Designing a minibinder against a DUF1499 domain-containing protein

The binder covers a surface made of two loops, the strand residues beside them and part of a helix on a DUF1499 domain-containing protein from Nitrospirota. One loop carries three consecutive leucines, the other displays a tyrosine, and charged side chains lie nearby. The binder is a helical protein of 92 residues.

Target sequence: MIRSLQPCPSSPNCVSTQASGQGHGILPYRYQKTLAEAKETLKTIVADLPRAKLVEEDGDYLHYEFTSLLLRFVDDVEFVFDDATRTIHFRSASRTGYSDLGVNRRRMEEIRVVVEGRL

Starting binder sequence: MLEKVLKFIIKTISQLRKIEYKLDNGLEDPNILRKKLGKVKSDVEKFFTVIIEIFENSKELHPYVDAAKEVRRDFLRLFSNIGRKIEMKMAQ

Predicted structure:
Amino acid sequence: MIRSLQPCPSSPNCVSTQASGQGHGILPYRYQKTLAEAKETLKTIVADLPRAKLVEEDGDYLHYEFTSLLLRFVDDVEFVFDDATRTIHFRSASRTGYSDLGVNRRRMEEIRVVVEGRL
Amino acid sequence: MLEKVLKFIIKTISQLRKIEYKLDNGLEDPNILRKKLGKVKSDVEKFFTVIIEIFENSKELHPYVDAAKEVRRDFLRLFSNIGRKIEMKMAQ
Repeated sequence: MIRSLQPCPSSPNCVSTQASGQGHGILPYRYQKTLAEAKETLKTIVADLPRAKLVEEDGDYLHYEFTSLLLRFVDDVEFVFDDATRTIHFRSASRTGYSDLGVNRRRMEEIRVVVEGRL
Repeated sequence: MLEKVLKFIIKTISQLRKIEYKLDNGLEDPNILRKKLGKVKSDVEKFFTVIIEIFENSKELHPYVDAAKEVRRDFLRLFSNIGRKIEMKMAQ
């Protein structure tokens, strides 16, 4: 069962591997291992990031909340594993505010650097 | 040094809360609030430019570089959001 990711809103505080529209698109992650191995590897990496909290896990789906250091912003990061294509789709979006000044994109690109050497 | 950074953070949050409160309640001319926000933003940029350089070049304080950068980004997000609210008030 593959859960769909919600579209990004118009505000520039959301990136998604499944988004259309200027400024929201981002490349997914790829993996070569089994779904179970890739999922556990990703969870291990994300758990080591500051103020990340796993709030839901179900099959091929993970949902994390990231809280900013000043506690004024919460960003939702959702991952969906498509094992048929060995692809991790994701969406990283702020709950409040208009611009995130690139925080959501930066987070997912920093994770990419770490995961693609280990997936 | 960390106490000075924490004191600056607390002061800055207080200043931004006052600006936002006055804006939301129509208690001050938005042009004046824009100038006040600009001053706070300038102070934050100057302070964190110096602090991050000090932390990067200190063995004792180097572990706090990423946290300092994150605090700076959080303030920049706040400035952007409050600035947008001020511009919307000025356009109307």

At the start, the binder's third helix runs along this surface, with E70 next to target R51 at one end and R84 against target Y98 at the other. Target residues are always identified as such, and all others belong to the binder. Each design is made from, and compared with, the best so far, called the parent sequence. Every structure and outcome here is a computed view of the interface rather than a laboratory measurement.

1. What happens when V71->F and D74->K are made together in the third helix? Result: The design is predicted to bind worse. In the parent sequence, V71 rests on target L69 and L70, while D74 hydrogen-bonds to target S68 and to the backbone of both leucines. The variant cannot be placed reliably. Lysine cannot accept hydrogen bonds as aspartate does, and phenylalanine may crowd the loop, so either could be responsible.

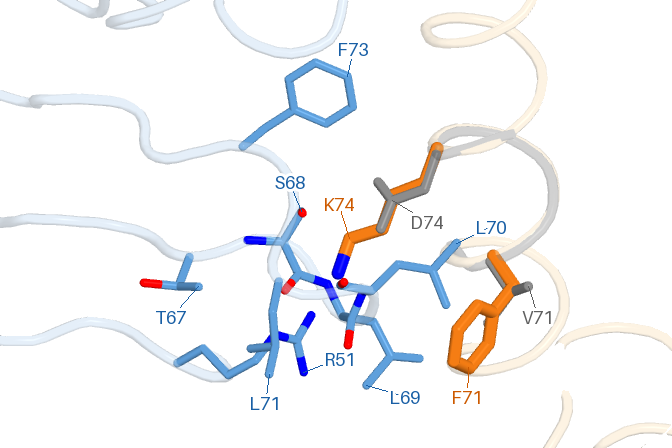
D74->K and V71->F laid onto the parent's pose near target S68, L69 and L70, with old side chains gray, new ones orange and target residues blue. The close-ups each come from a single predicted structure, whose polar contacts are dashed; some don't hold up in repeat predictions, and the text doesn't count them.

2. How does the pair D74->V and F75->L fare? Result: It ranks lower. Both original residues touch target L70, and the variant's position is too uncertain to assign new contacts. Leucine keeps position 75 hydrophobic, whereas valine has no side-chain oxygens to bond with the loop. That makes D74->V the likelier cause, although this pair does not separate the two.

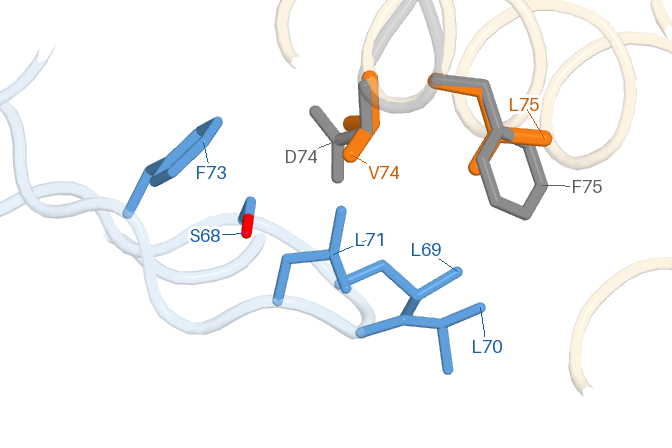
D74->V and F75->L beside target S68, L69, L70 and L71.

3. What follows from I9->V in the first helix with R84->H in the third? Result: The design is predicted to bind far better and becomes the parent sequence. V9 settles against target L70, which I9 only grazes, and H84 retains the contact with target Y98. Elsewhere, D74 trades its backbone hydrogen bond with target L69 for one with target L71, against which it also packs. R73 gains contact with target V103, V71 loses target L69, and R17 no longer sits near the like charge of target R72. These shifts suggest that the binder seats itself a little differently, but neither mutation can be credited alone.

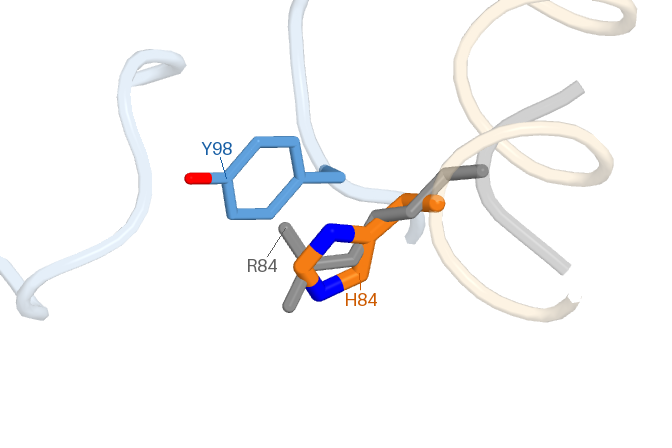
R84->H next to target Y98.

4. How do D74->T and H84->M affect the interface? Result: They are predicted to impair binding severely, and no dependable pose emerges. In the parent sequence, D74 bonds to target S68 and the backbone of target L70 and L71, while H84 lies against target Y98. Threonine is polar but shorter and uncharged, so it probably cannot reproduce the aspartate's network. Methionine's share of the loss is unknown.

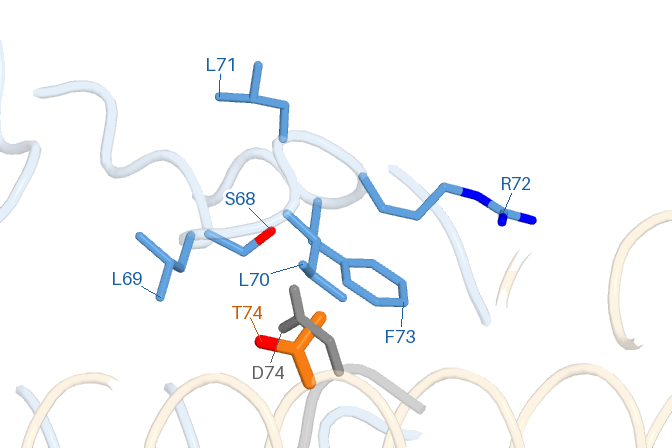
D74->T beside the target segment from S68 to F73.

5. Where does a design carrying D74->R and L76->V rank? Result: It ranks far lower, with no trustworthy placement on the target. Arginine puts a long, positive hydrogen-bond donor where the target's backbone appears to need a compact acceptor. Valine may also give up the contact that L76 makes with target L101, and its branched shape is generally less suited to a helix.

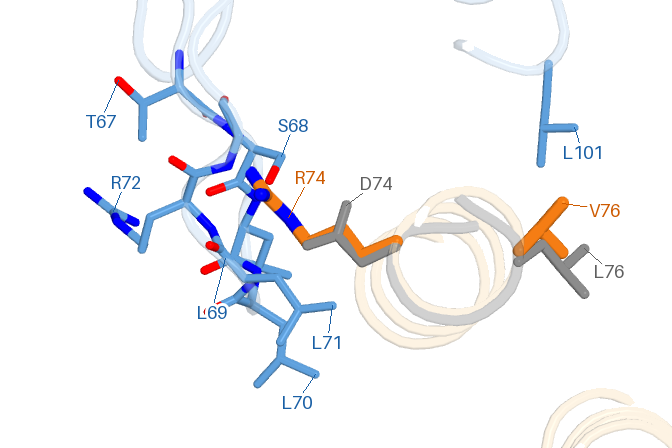
D74->R and L76->V laid onto the parent's pose, with target S68, L70, L71 and L101.

6. What is the effect of R73->L together with R77->F? Result: The design is inferior by the score. L73 still touches target V103 and removes a positive charge near target R106, which seems favorable. F77 keeps the packing against target F73, D100 and L101 and adds target V103, but it loses the arginine's salt bridge to target D75 and hydrogen bond to target S94. Those polar losses plausibly outweigh any gain.

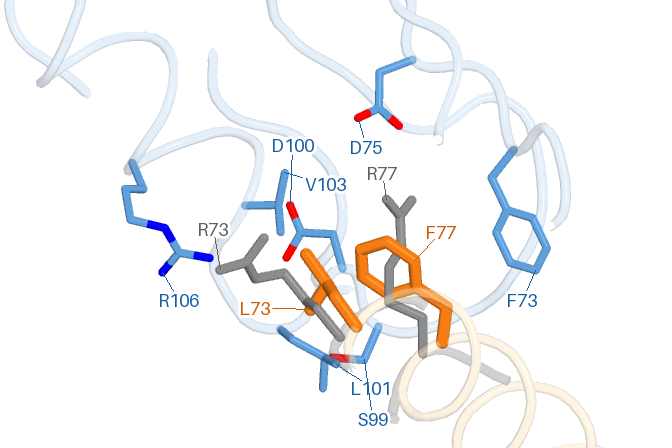
R73->L and R77->F among target F73, D75, L101, V103 and R106.

7. How does the binder respond to V71->E and R77->V? Result: It is predicted to bind far worse. No new contacts can be read with confidence, but the old ones suggest two costs. Glutamate brings a charge to a position that lies against hydrophobic target L70. Valine at 77 can neither pair with target D75 nor bond to target S94, and it has little of arginine's reach.

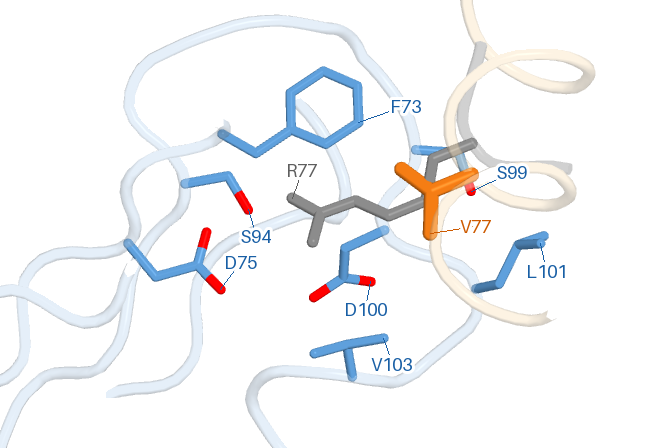
R77->V with target F73, D75, S94 and L101.

8. What comes of combining F75->Q with R77->L? Result: The combination is predicted to be deleterious. Q75 only brushes target L70 and L71, whereas F75 packs against the first of them. L77 still meets target F73, D100 and L101 but lacks the links to target D75 and S94. D74 also loses contact with target F73, and N81 with target G97. As in design 6, hydrophobic packing at 77 seems an incomplete substitute for arginine, though glutamine may contribute here.

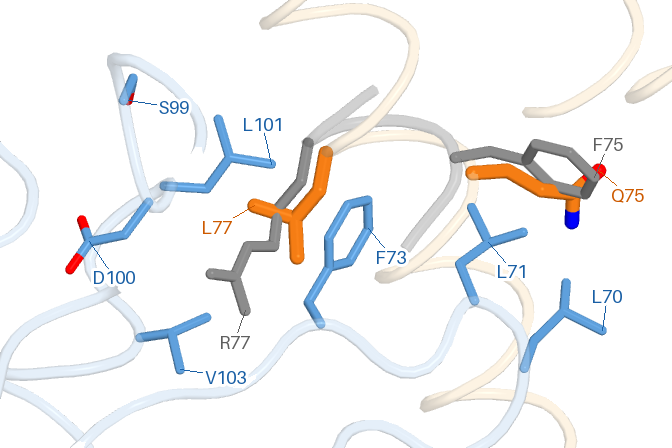
F75->Q and R77->L near target L70, L71, F73 and L101.

9. What do V50->E in the second helix and S80->A in the third do? Result: They are predicted to be neutral, and the parent sequence is kept. Position 50 has no consistent contact with the target as either valine or glutamate. At 80, serine and alanine alike only skim target S99, so there appears to be little at the interface to gain or lose.

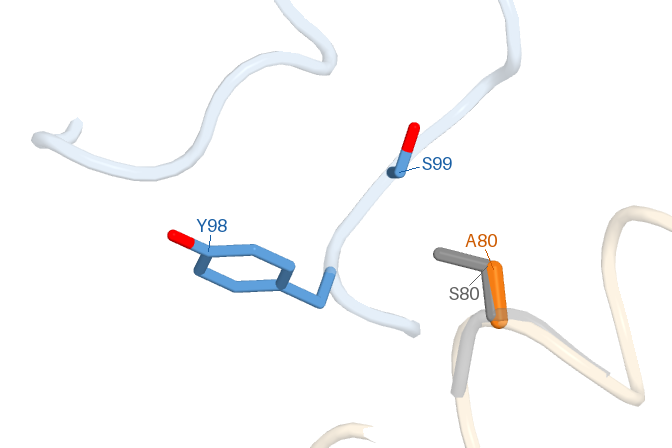
S80->A beside target Y98 and S99.

10. How does D74->Y perform alongside R77->E? Result: The design is far inferior by the score, and its binding arrangement is unresolved. Tyrosine puts a bulky ring in place of the small carboxylate that bonds to target S68 and the leucine loop. Glutamate reverses the charge facing target D75, presumably turning attraction into repulsion. Either change could account for the drop.

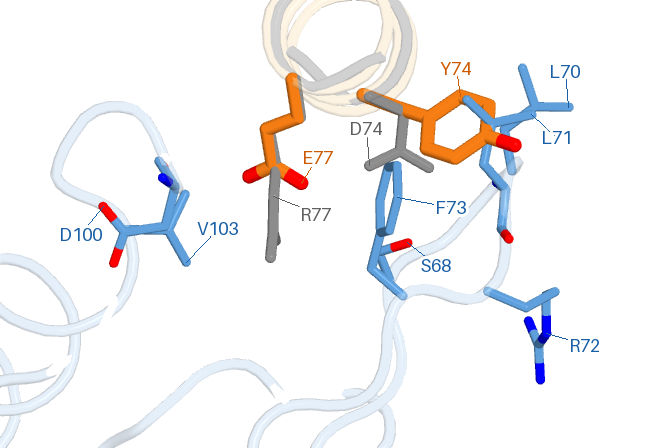
D74->Y and R77->E laid onto the parent's pose near target S68, L70, F73 and D100.

11. What is the outcome of V71->I with F79->I? Result: The pair is predicted to improve binding, and both mutations enter the parent sequence. I71 contacts target L70 just as valine does, and its extra carbon may fill that space more snugly. Position 79 has no lasting target contact before or after, so any effect there is probably indirect. The contacts do not settle which mutation matters.

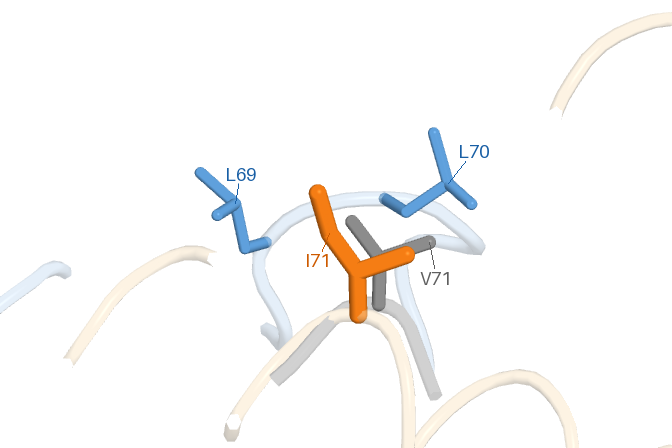
V71->I next to target L69 and L70.

12. What does F75->L do on its own? Result: The design ranks about the same, so the parent sequence keeps F75. Leucine lies against target L70 as phenylalanine does, suggesting that a sizeable hydrophobic side chain is enough and a ring is optional. This also points to D74->V as the main problem in design 2, although the surrounding sequence differs.

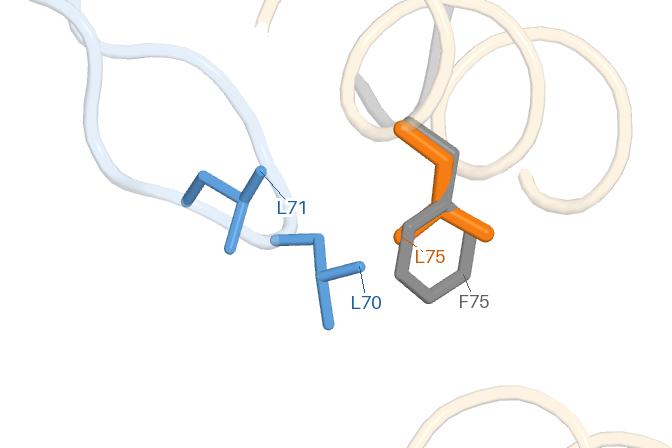
F75->L beside target L70 and L71.

13. How do two phenylalanines, A67->F and H84->F, change the prediction? Result: The design is predicted to bind worse. F67 packs against target L69, which alanine hardly reaches, and F84 stays on target Y98. These contacts do not explain the decline. Histidine's polar ring may be useful, or the bulk at 67 may carry a cost, but added contact evidently need not raise the rank.

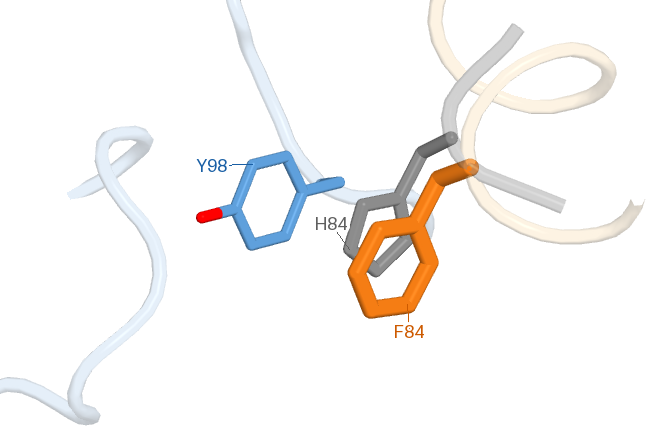
H84->F next to target Y98.

14. How does the single mutation R73->M fare? Result: It is predicted to be beneficial and is carried into the parent sequence. R73 touches target V103 but holds its positive charge close to target R106. Methionine keeps that packing, adds target L101 and carries no charge. Relief of repulsion and a better hydrophobic fit are both plausible reasons. The outcome also supports the idea that R77->F is the costly part of design 6, though leucine at 73 is not tested alone.

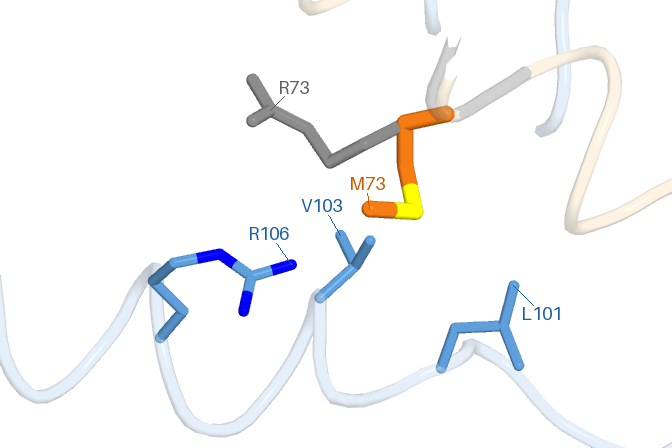
R73->M with target L101, V103 and R106.

15. What happens with V9->M and N81->Y? Result: The design ranks lower. M9 still meets target L70 and Y81 still meets target G97, but the hydrogen bond from N81 to the backbone of target Y98 disappears. D74 loses contact with target F73, and R77 with target L101. New contacts, from L76 to target L101 and from S80 to the backbone of target S99, apparently do not compensate. The lost bond is a plausible cause, as is the longer side chain at 9.

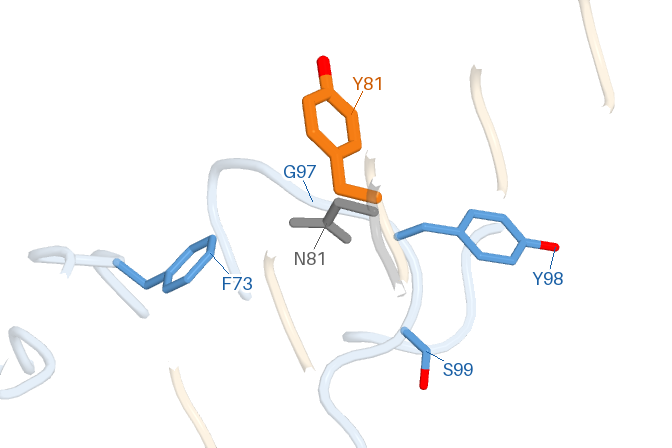
N81->Y among target F73, G97, Y98 and S99.

16. Where do S80->H and H84->L leave the design? Result: It is inferior by the score. H80 rests on target L101, which serine scarcely contacts, L84 remains against target Y98, and N81 gains a hydrogen bond to the backbone of target S99. Nothing in these contacts accounts for the loss. As in design 13, a nonpolar residue replaces H84, but the accompanying mutation prevents a firm conclusion.

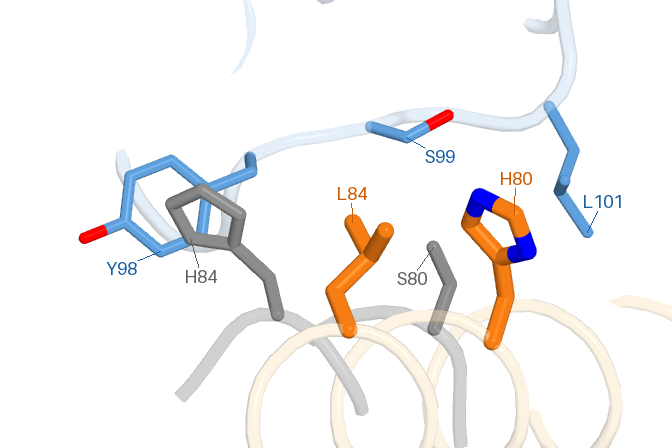
S80->H and H84->L near target Y98, S99 and L101.

17. What is the effect of R77->N with H84->I? Result: The pair is predicted to be strongly deleterious. N77 reaches only target F73, giving up the salt bridge to target D75, the hydrogen bond to target S94 and the packing against target D100 and L101. I84 still touches target Y98, and N81 gains a bond to the backbone of target S99. Asparagine's shortness and lack of charge offer the likeliest explanation, with a possible contribution from position 84.

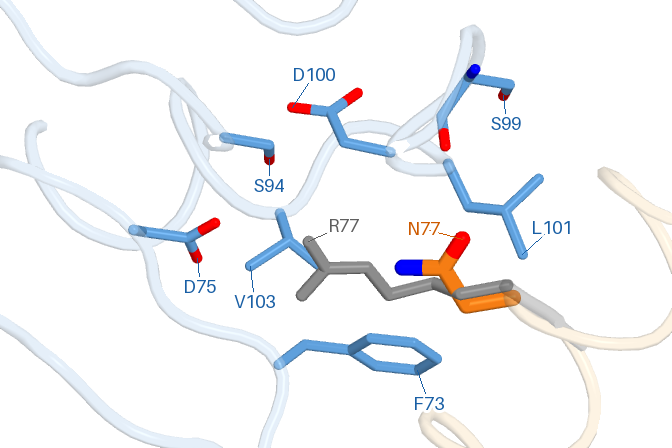
R77->N with target F73, D75, S94, D100 and L101.

18. How does I13->W in the first helix combine with F75->V? Result: The mutations are predicted to impair binding. I13 has only a glancing contact with target L70, and tryptophan makes an equally faint one with target L71. V75 hardly reaches either leucine, and V9 also loses its contact with target L70. The likely cost is poorer coverage of that leucine, to which either mutation could contribute.

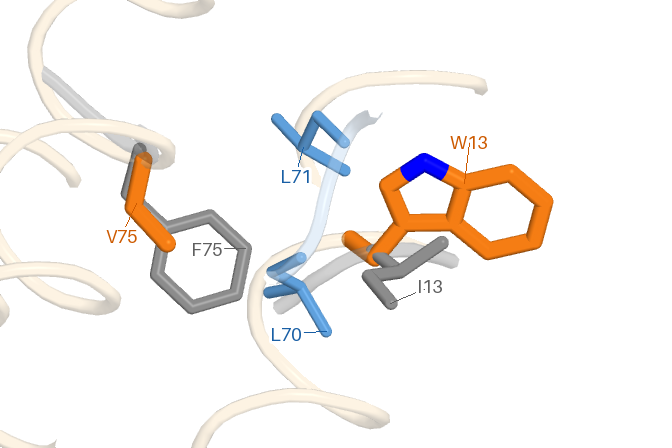
I13->W and F75->V beside target L70 and L71.

The best overall is design 14, which carries I9->V, V71->I, R73->M, F79->I and R84->H. It ranks far higher than the start, and its interface is predicted with confidence.

Final binder sequence: MLEKVLKFVIKTISQLRKIEYKLDNGLEDPNILRKKLGKVKSDVEKFFTVIIEIFENSKELHPYVDAAKEIRMDFLRLISNIGHKIEMKMAQ

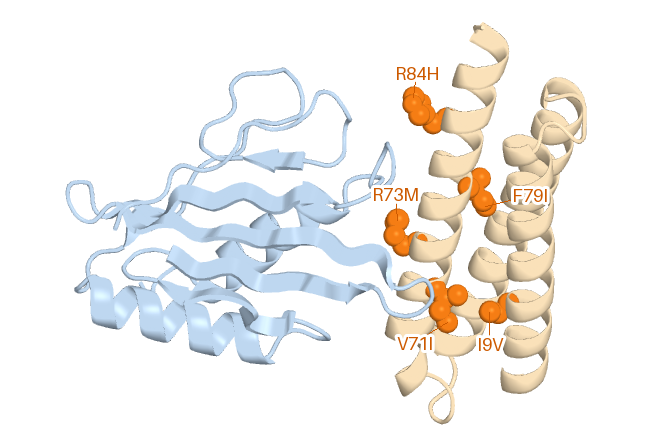
The whole final complex, with the target pale blue, the binder pale orange and the side chains that differ from the start as orange spheres.

For this target, the predictions favor a helix with two charged anchors. Aspartate at 74 bonds to target S68 and the backbone of target L70 and L71. Arginine at 77 pairs with target D75 and bonds to target S94 while lying against target F73, D100 and L101. Every design that replaces either anchor ranks lower, although each also carries a second mutation.

Around the anchors, the predictions favor hydrophobic side chains that fit closely. Valine at 9, isoleucine at 71 and phenylalanine or leucine at 75 cover target L70, while L78 meets target L71. An uncharged methionine at 73 suits target L101 and V103. Toward the ends of the interface, the best design is polar: E70 forms a salt bridge with target R51, N81 bonds to the backbone of target Y98, and H84 rests against that tyrosine. Support for these three is less direct, since E70 is never varied and the others never change alone.

The predictions argue against a positive charge near target R106, against exchanging either anchor's polar bonds for hydrophobic bulk, and against leaving target L70 to small or polar side chains at 75. Larger residues at the margins, at 13, 67 or 80, bring no predicted benefit in the combinations tried.